Biochemist: Which surface does this nanobody cover on 5-carboxymethyl-2-hydroxymuconate isomerase from Gammaproteobacteria?

The target is: MPHCVIEYSRPLELTVSPEDLMESVYLGAVSSELFEEAAIKVRAIPYDHYRVTAGIESGMRFIHVTARILSGRNREQKRLLSSGLLKCLERFSLENVSLTVEVVDMDREVYAKTVVL

The starting nanobody is: QVQLQESGGGLVQPGGSLRLSCAASGFTLSNYYMYWVRQAPEKGLEWVSTIMRSTNLSYYKDSVKGRFTVSRDNAKNTLYLQMNSLKPEDAAQYYCAASKYPLKRGAGYRGQGTQVTVSS

The two are predicted to dock like this:
Amino acid sequence: MPHCVIEYSRPLELTVSPEDLMESVYLGAVSSELFEEAAIKVRAIPYDHYRVTAGIESGMRFIHVTARILSGRNREQKRLLSSGLLKCLERFSLENVSLTVEVVDMDREVYAKTVVL
Amino acid sequence: QVQLQESGGGLVQPGGSLRLSCAASGFTLSNYYMYWVRQAPEKGLEWVSTIMRSTNLSYYKDSVKGRFTVSRDNAKNTLYLQMNSLKPEDAAQYYCAASKYPLKRGAGYRGQGTQVTVSS
Repeated sequence: MPHCVIEYSRPLELTVSPEDLMESVYLGAVSSELFEEAAIKVRAIPYDHYRVTAGIESGMRFIHVTARILSGRNREQKRLLSSGLLKCLERFSLENVSLTVEVVDMDREVYAKTVVL
Repeated sequence: QVQLQESGGGLVQPGGSLRLSCAASGFTLSNYYMYWVRQAPEKGLEWVSTIMRSTNLSYYKDSVKGRFTVSRDNAKNTLYLQMNSLKPEDAAQYYCAASKYPLKRGAGYRGQGTQVTVSS
């Protein structure tokens, strides 16, 4: 049900693997206890072209996580989810990187899902 | 050949402690995501804890945070779960599991389990 999409600067792959980012975000979502473990989906995509100008040196990098969740959670639950996922990213102790997380409601009434085995 | 063998389960009173061990052979633990999962009677498998490959970063189900600690000893190729302040709801068959990639979590290798019983 939750779709966690990790967008990040390609150069970060020299210091952290995308697999570790995905597993950390996955476990952060599981540990929130808001979702069934089997329903959590995670993917990562690198960006070759980006601008992050908040740093004092050229080449500041980024990681942005979007957690798309079915509607019905209150603001406090969503804030705890975003802060928890942010803490998961901070634990990698990366330097010169912008870390952001957003939580986005998906309309439960129009969400469709199936599993083909 | 690959094997995971859990041990250290038993009967304990509420509030007691147990340390579970998971000895691995046939592969190097530090190259894998290592998991503890549990199953109570008539329940599905429930994730308990994970330790990340190559690092000591660990994650816990919220209900066990502060009571359980996952760790590994790379020289002994062994995973541990220290369980303190045990509650009746912690009673279950405990399994360790290993996966090289996130998409294969819990499906790679799994041991036969060790039973934890909590009763007064």

Structural biologist: A mostly helical face, where the target's acidic Glu19, Asp20 and Glu23 lie alongside hydrophobic Tyr26, Leu27 and Val30, with Arg91 and Phe92 nearby. These structures and binding effects are all model predictions, so experiments might disagree. Numbering runs sequentially along each chain, without an antibody scheme. Replaced residues are always the nanobody's, and their partners the target's.

Biochemist: Call the best design so far the parent. What about leucine in place of Met52, with phenylalanine in place of Arg105?

Structural biologist: Met52 rests against Asp20 and Glu23, while Arg105 touches Tyr26 and forms a salt bridge with Glu37. Predicted binding is weaker. The variant has no reliable pose, and either replacement could be responsible.

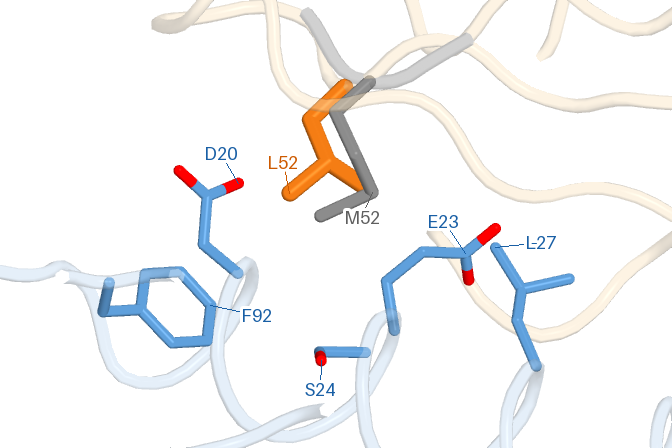
Leucine (orange) in place of Met52 (gray), with target residues including Asp20 and Glu23 in blue. In every panel, a dashed line is a polar contact in that particular model; the description keeps to bonds found in a majority of the models.

Biochemist: And arginine in place of Tyr59?

Structural biologist: Tyr59 hydrogen-bonds to Ser24 and lies against it and Leu27. This weakens predicted binding and leaves the pose uncertain. A flexible, charged chain probably suits Leu27 less than a ring does.

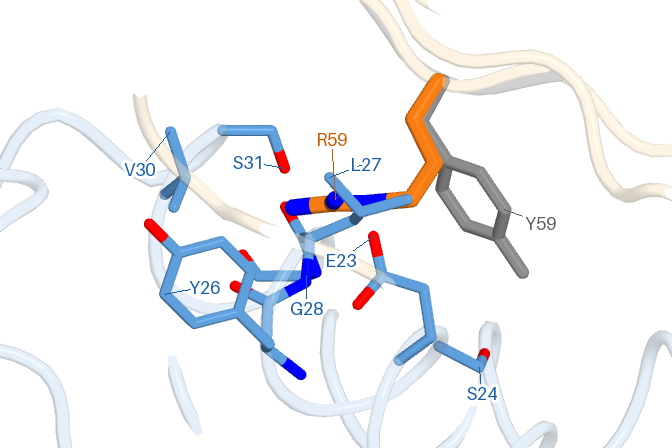
Arginine in place of Tyr59, overlaid on the parent's pose, with target Ser24 and Leu27.

Biochemist: What about phenylalanine in place of Tyr59, plus arginine in place of Leu57?

Structural biologist: Leu57 contacts Arg91 and Phe92, and Tyr59 has its Ser24 bond. The model gives weaker binding, without a dependable placement. Losing the hydroxyl could hurt, as could putting positive charge beside Arg91.

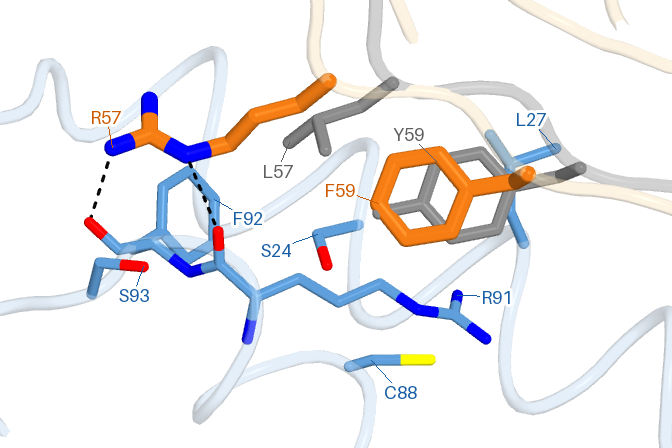
Phenylalanine in place of Tyr59 and arginine in place of Leu57, with target Ser24, Arg91 and Phe92.

Biochemist: How does glutamate in place of Tyr33 fare?

Structural biologist: That CDR1 tyrosine hydrogen-bonds to Asp20 and leans on Glu23. Binding is predicted to weaken. The geometry is unresolved, but those acids would plausibly repel another carboxylate.

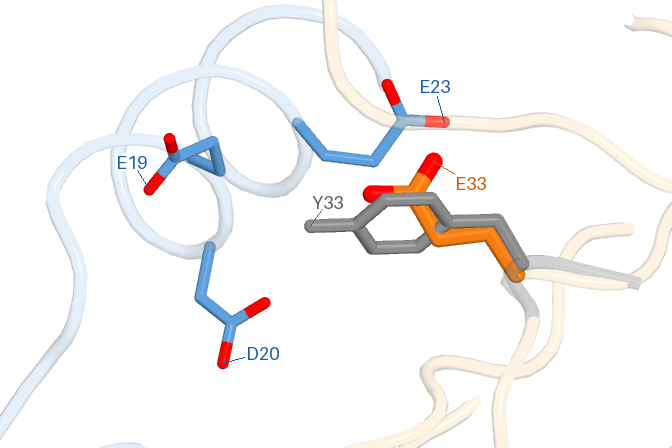
Glutamate in place of Tyr33, overlaid on the parent's pose, with target Glu19, Asp20 and Glu23.

Biochemist: Suppose we have lysine in place of both Arg53 and Arg105?

Structural biologist: Arg53 hydrogen-bonds to Ser17 and pairs with Asp20; Arg105 pairs with Glu37. Predicted binding comes out weaker, with no settled pose. The charges survive, so arginine's reach or hydrogen bonding may matter at one or both sites.

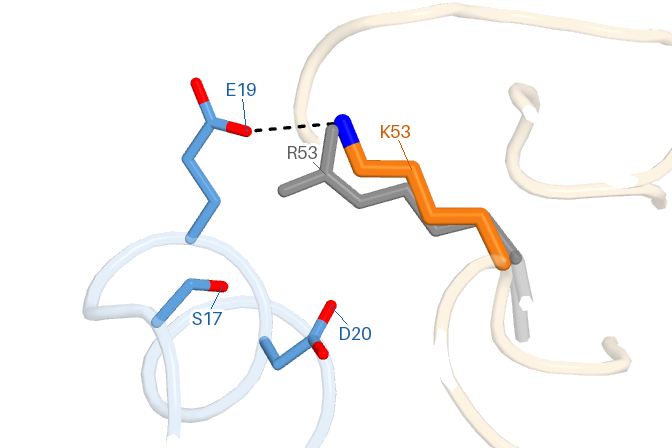
Lysine in place of Arg53, with target Ser17, Glu19 and Asp20.

Biochemist: And leucine in place of Tyr33, with glycine in place of Arg53?

Structural biologist: Both original residues engage Asp20. Weaker binding is predicted. The new contacts are uncertain, though neither replacement has a side chain able to bond with that acid.

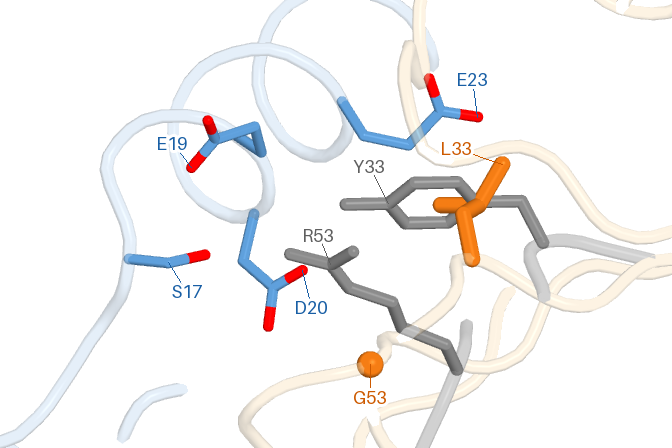
Leucine in place of Tyr33 and glycine in place of Arg53, with target Ser17, Asp20 and Glu23.

Biochemist: What does isoleucine in place of Leu57 do?

Structural biologist: Leu57, in CDR2, sits against Arg91 and Phe92. Predicted binding is stronger, and this variant becomes the parent. Isoleucine has the same partners, so contacts don't explain the gain; branching nearer the backbone may fit better.

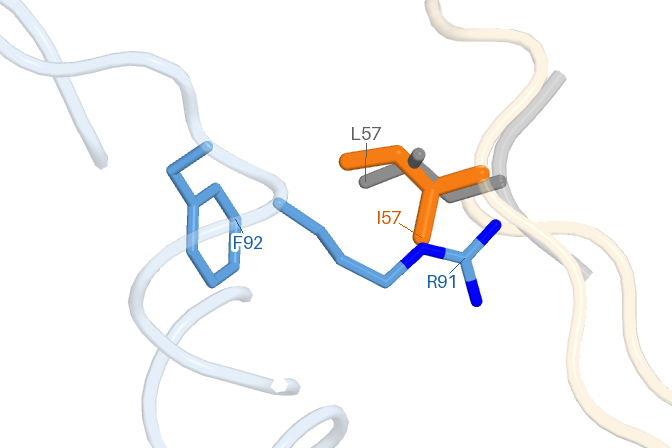
Isoleucine in place of Leu57, with target Arg91 and Phe92.

Biochemist: What about leucine in place of Met52, with proline in place of Arg105?

Structural biologist: Here Met52 touches Asp20, Glu23 and Ser24, while Arg105 bonds to Tyr26 and Glu37. Computed binding is far weaker, and no trustworthy pose emerges. Proline may distort CDR3 besides removing those bonds, and leucine may fit poorly.

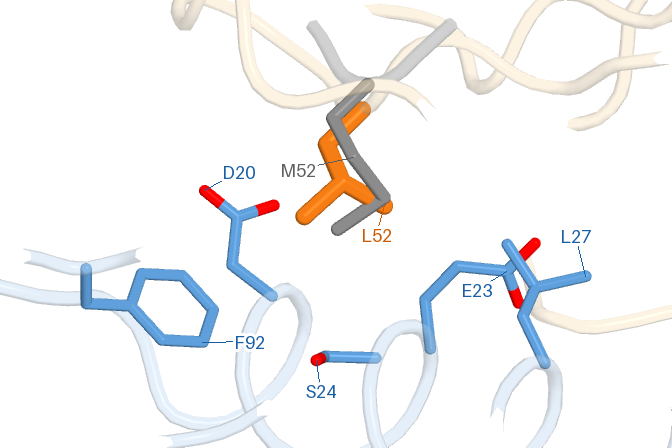
Leucine in place of Met52, with target Asp20, Glu23 and Ser24.

Biochemist: And histidine in place of Tyr33, with glutamine in place of Ser58?

Structural biologist: Tyr33 bonds to Asp20 and the backbones of Glu19 and Asp20; Ser58 has a backbone hydrogen bond with Arg91. Predicted binding is about the same, so the parent stays. Histidine still bonds to Asp20 and touches Glu23, and glutamine keeps the Arg91 link. That may suffice, although tyrosine's bonds to the target backbone disappear, along with some Glu23 contacts elsewhere.

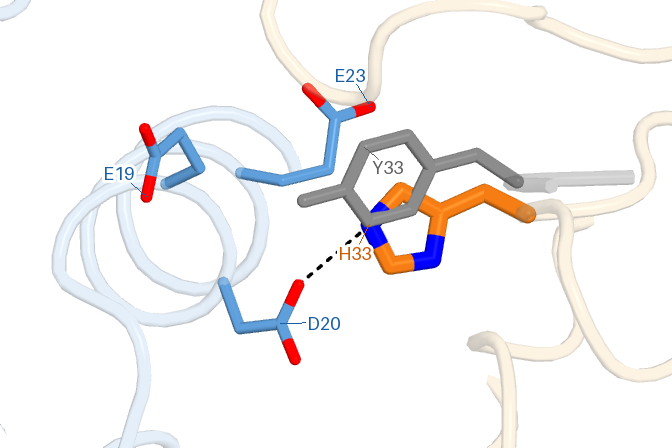
Histidine in place of Tyr33, with target Glu19, Asp20 and Glu23.

Biochemist: How about glycine in place of Lys104?

Structural biologist: This CDR3 lysine has no persistent partner. The variant shows stronger predicted binding and is carried forward. Glycine has no steady contact either, so any explanation is indirect, perhaps a more comfortable loop conformation.

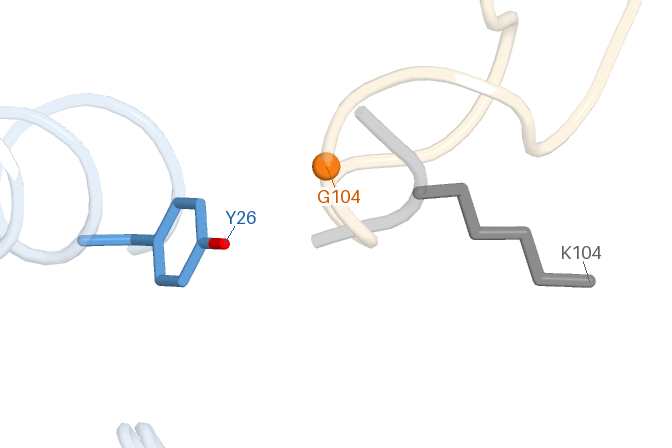
Glycine in place of Lys104, with target Tyr26.

Biochemist: What happens with lysine in place of Arg53 and serine in place of Tyr59?

Structural biologist: Arg53 now pairs with Glu19 and Asp20 and bonds to Ser17; Tyr59 covers Ser24, Leu27 and Cys88. Predicted binding becomes much weaker. The placement is unreliable, but losing arginine's forked head and the aromatic ring probably loosens both regions.

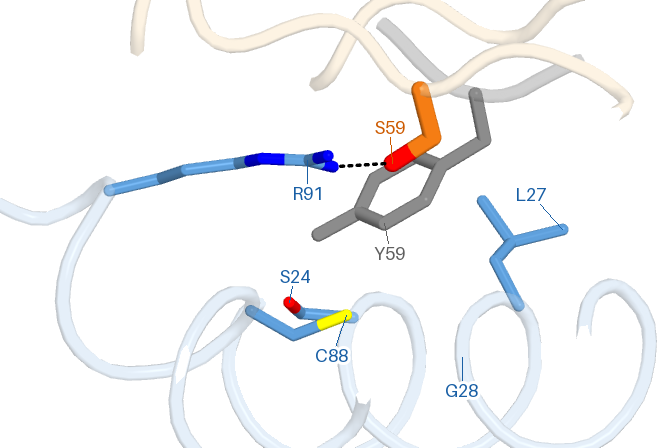
Serine in place of Tyr59, with target Ser24, Leu27 and Cys88.

Biochemist: And arginine in place of Tyr35, with lysine in place of Ser54?

Structural biologist: Tyr35 hydrogen-bonds to Glu23, whereas Ser54 makes no lasting contact. Modelled binding is stronger, and both replacements enter the parent. Arg35 forms a salt bridge with Glu23. Lys54 finds no regular partner, though its charge may suit the acidic surface. Their contributions can't be separated.

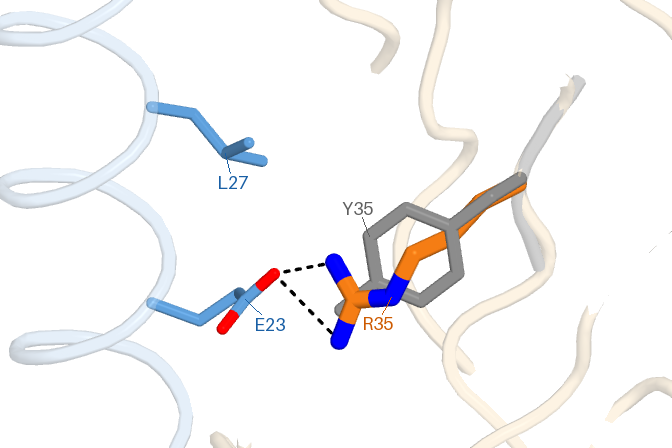
Arginine in place of Tyr35, with target Glu23 and Leu27.

Biochemist: What about glutamine in place of Lys100?

Structural biologist: Lys100, in CDR3, doesn't consistently reach the target. Predicted binding is essentially unchanged, and the parent is kept. Glutamine also lacks a partner, which probably explains the indifference.

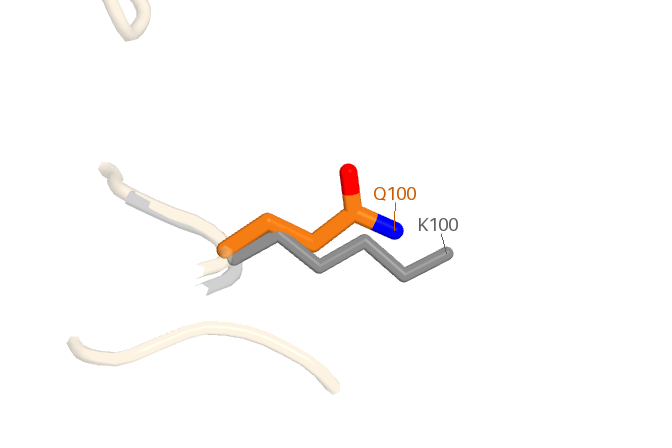
Glutamine in place of Lys100, with no target residue near enough to show.

Biochemist: And tyrosine in place of Arg35, with phenylalanine in place of Arg105?

Structural biologist: Arg35 pairs with Glu23, while Arg105 has no stable contact in this parent. Binding is predicted to be stronger, making this the new parent. Tyr35 bonds to and rests on Glu23. Phe105 lies against Tyr26, Val30 and Glu37, with a backbone hydrogen bond to Tyr26, and the nanobody's Met52, Arg53 and Tyr59 gain contacts too. Covering hydrophobic surface plausibly helps, though neither replacement is isolated. Phenylalanine's earlier setback may therefore reflect the accompanying Leu52, or the different parent.

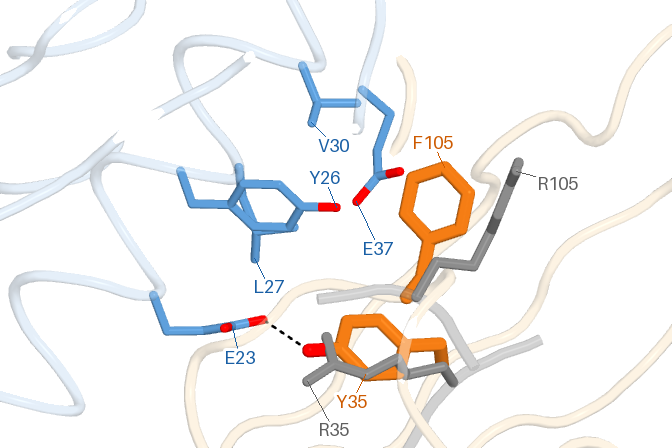
Phenylalanine in place of Arg105 and tyrosine in place of Arg35, with target Glu23, Tyr26, Val30 and Glu37.

Biochemist: How about asparagine in place of Arg53, with glutamine in place of Pro102?

Structural biologist: Arg53 holds Ser17, Glu19 and Asp20, and Pro102 nestles against Glu19, Met22 and Glu23. The pair weakens predicted binding. Asn53 only grazes Asp20 and Gln102 has no steady partner, so lost salt bridges and lost packing could both contribute.

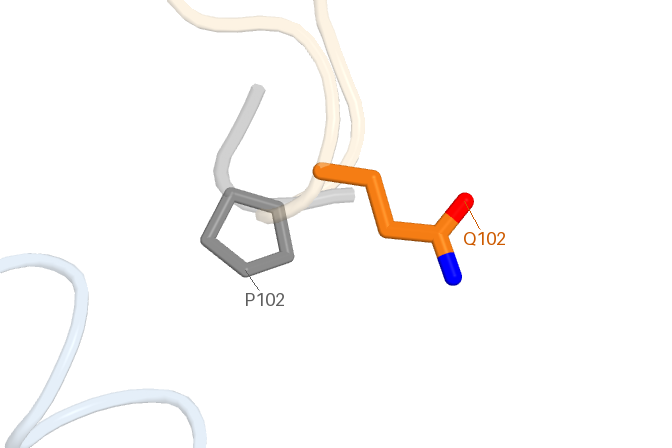
Glutamine in place of Pro102, with the parent overlaid on the variant's pose and no target residue near enough to show.

Biochemist: And isoleucine in place of Met52?

Structural biologist: Met52 now spans Asp20, Glu23 and Phe92. Predicted binding is far weaker. Isoleucine keeps the acids but misses Phe92; Arg53 also loses its packing against Glu19, and Tyr59 its Arg91 contact and bond to Cys88's backbone. A shorter, branched chain seems to unsettle CDR2.

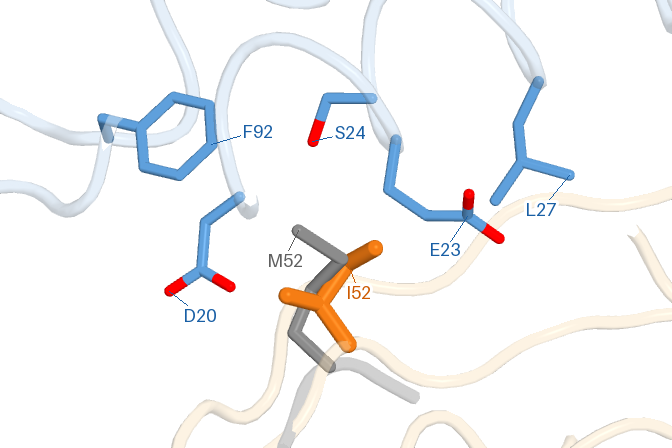
Isoleucine in place of Met52, with target Asp20, Glu23 and Phe92.

Biochemist: Which design comes out best overall?

Structural biologist: The current parent, with far stronger predicted binding than the start. It carries Lys54, Ile57, Gly104 and Phe105, with Tyr35 restored, and its interface is confidently modelled.

Its sequence is: QVQLQESGGGLVQPGGSLRLSCAASGFTLSNYYMYWVRQAPEKGLEWVSTIMRKTNISYYKDSVKGRFTVSRDNAKNTLYLQMNSLKPEDAAQYYCAASKYPLGFGAGYRGQGTQVTVSS

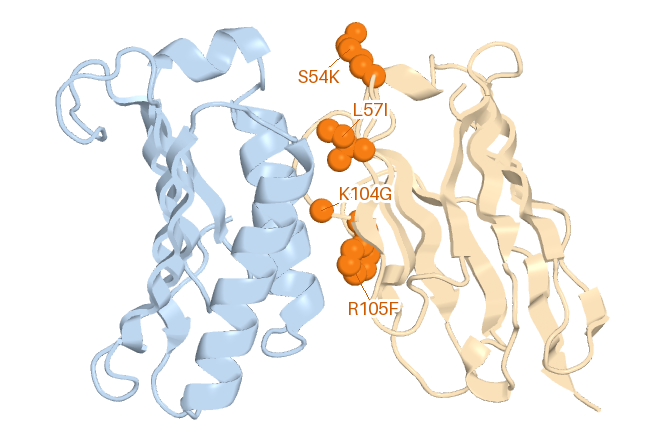
The final complex, with the target pale blue, the nanobody pale orange and side chains differing from the start as orange spheres.

Biochemist: So what does this target want from a binder?

Structural biologist: The predictions favor hydrogen-bond donors and positive charge facing the target's Glu19, Asp20 and Glu23, supplied by the nanobody's Tyr33, Tyr35 and Arg53. Histidine at 33 and arginine at 35 also appear acceptable, each in a paired replacement.

Around that patch, they favor close packing from the nanobody: long, unbranched Met52, isoleucine at 57, Tyr59 with its ring and hydroxyl, compact Pro102, and probably an aromatic at 105, beside a glycine that helps without steady contact. Framework Trp47 and Thr50 cover the target's Leu27, and Lys61 pairs with its Glu33, though no variant tests them.

They disfavor an acid at nanobody position 33, branching at 52 and arginine at 59. Every variant replacing Arg53 also has weaker predicted binding, although always alongside another replacement.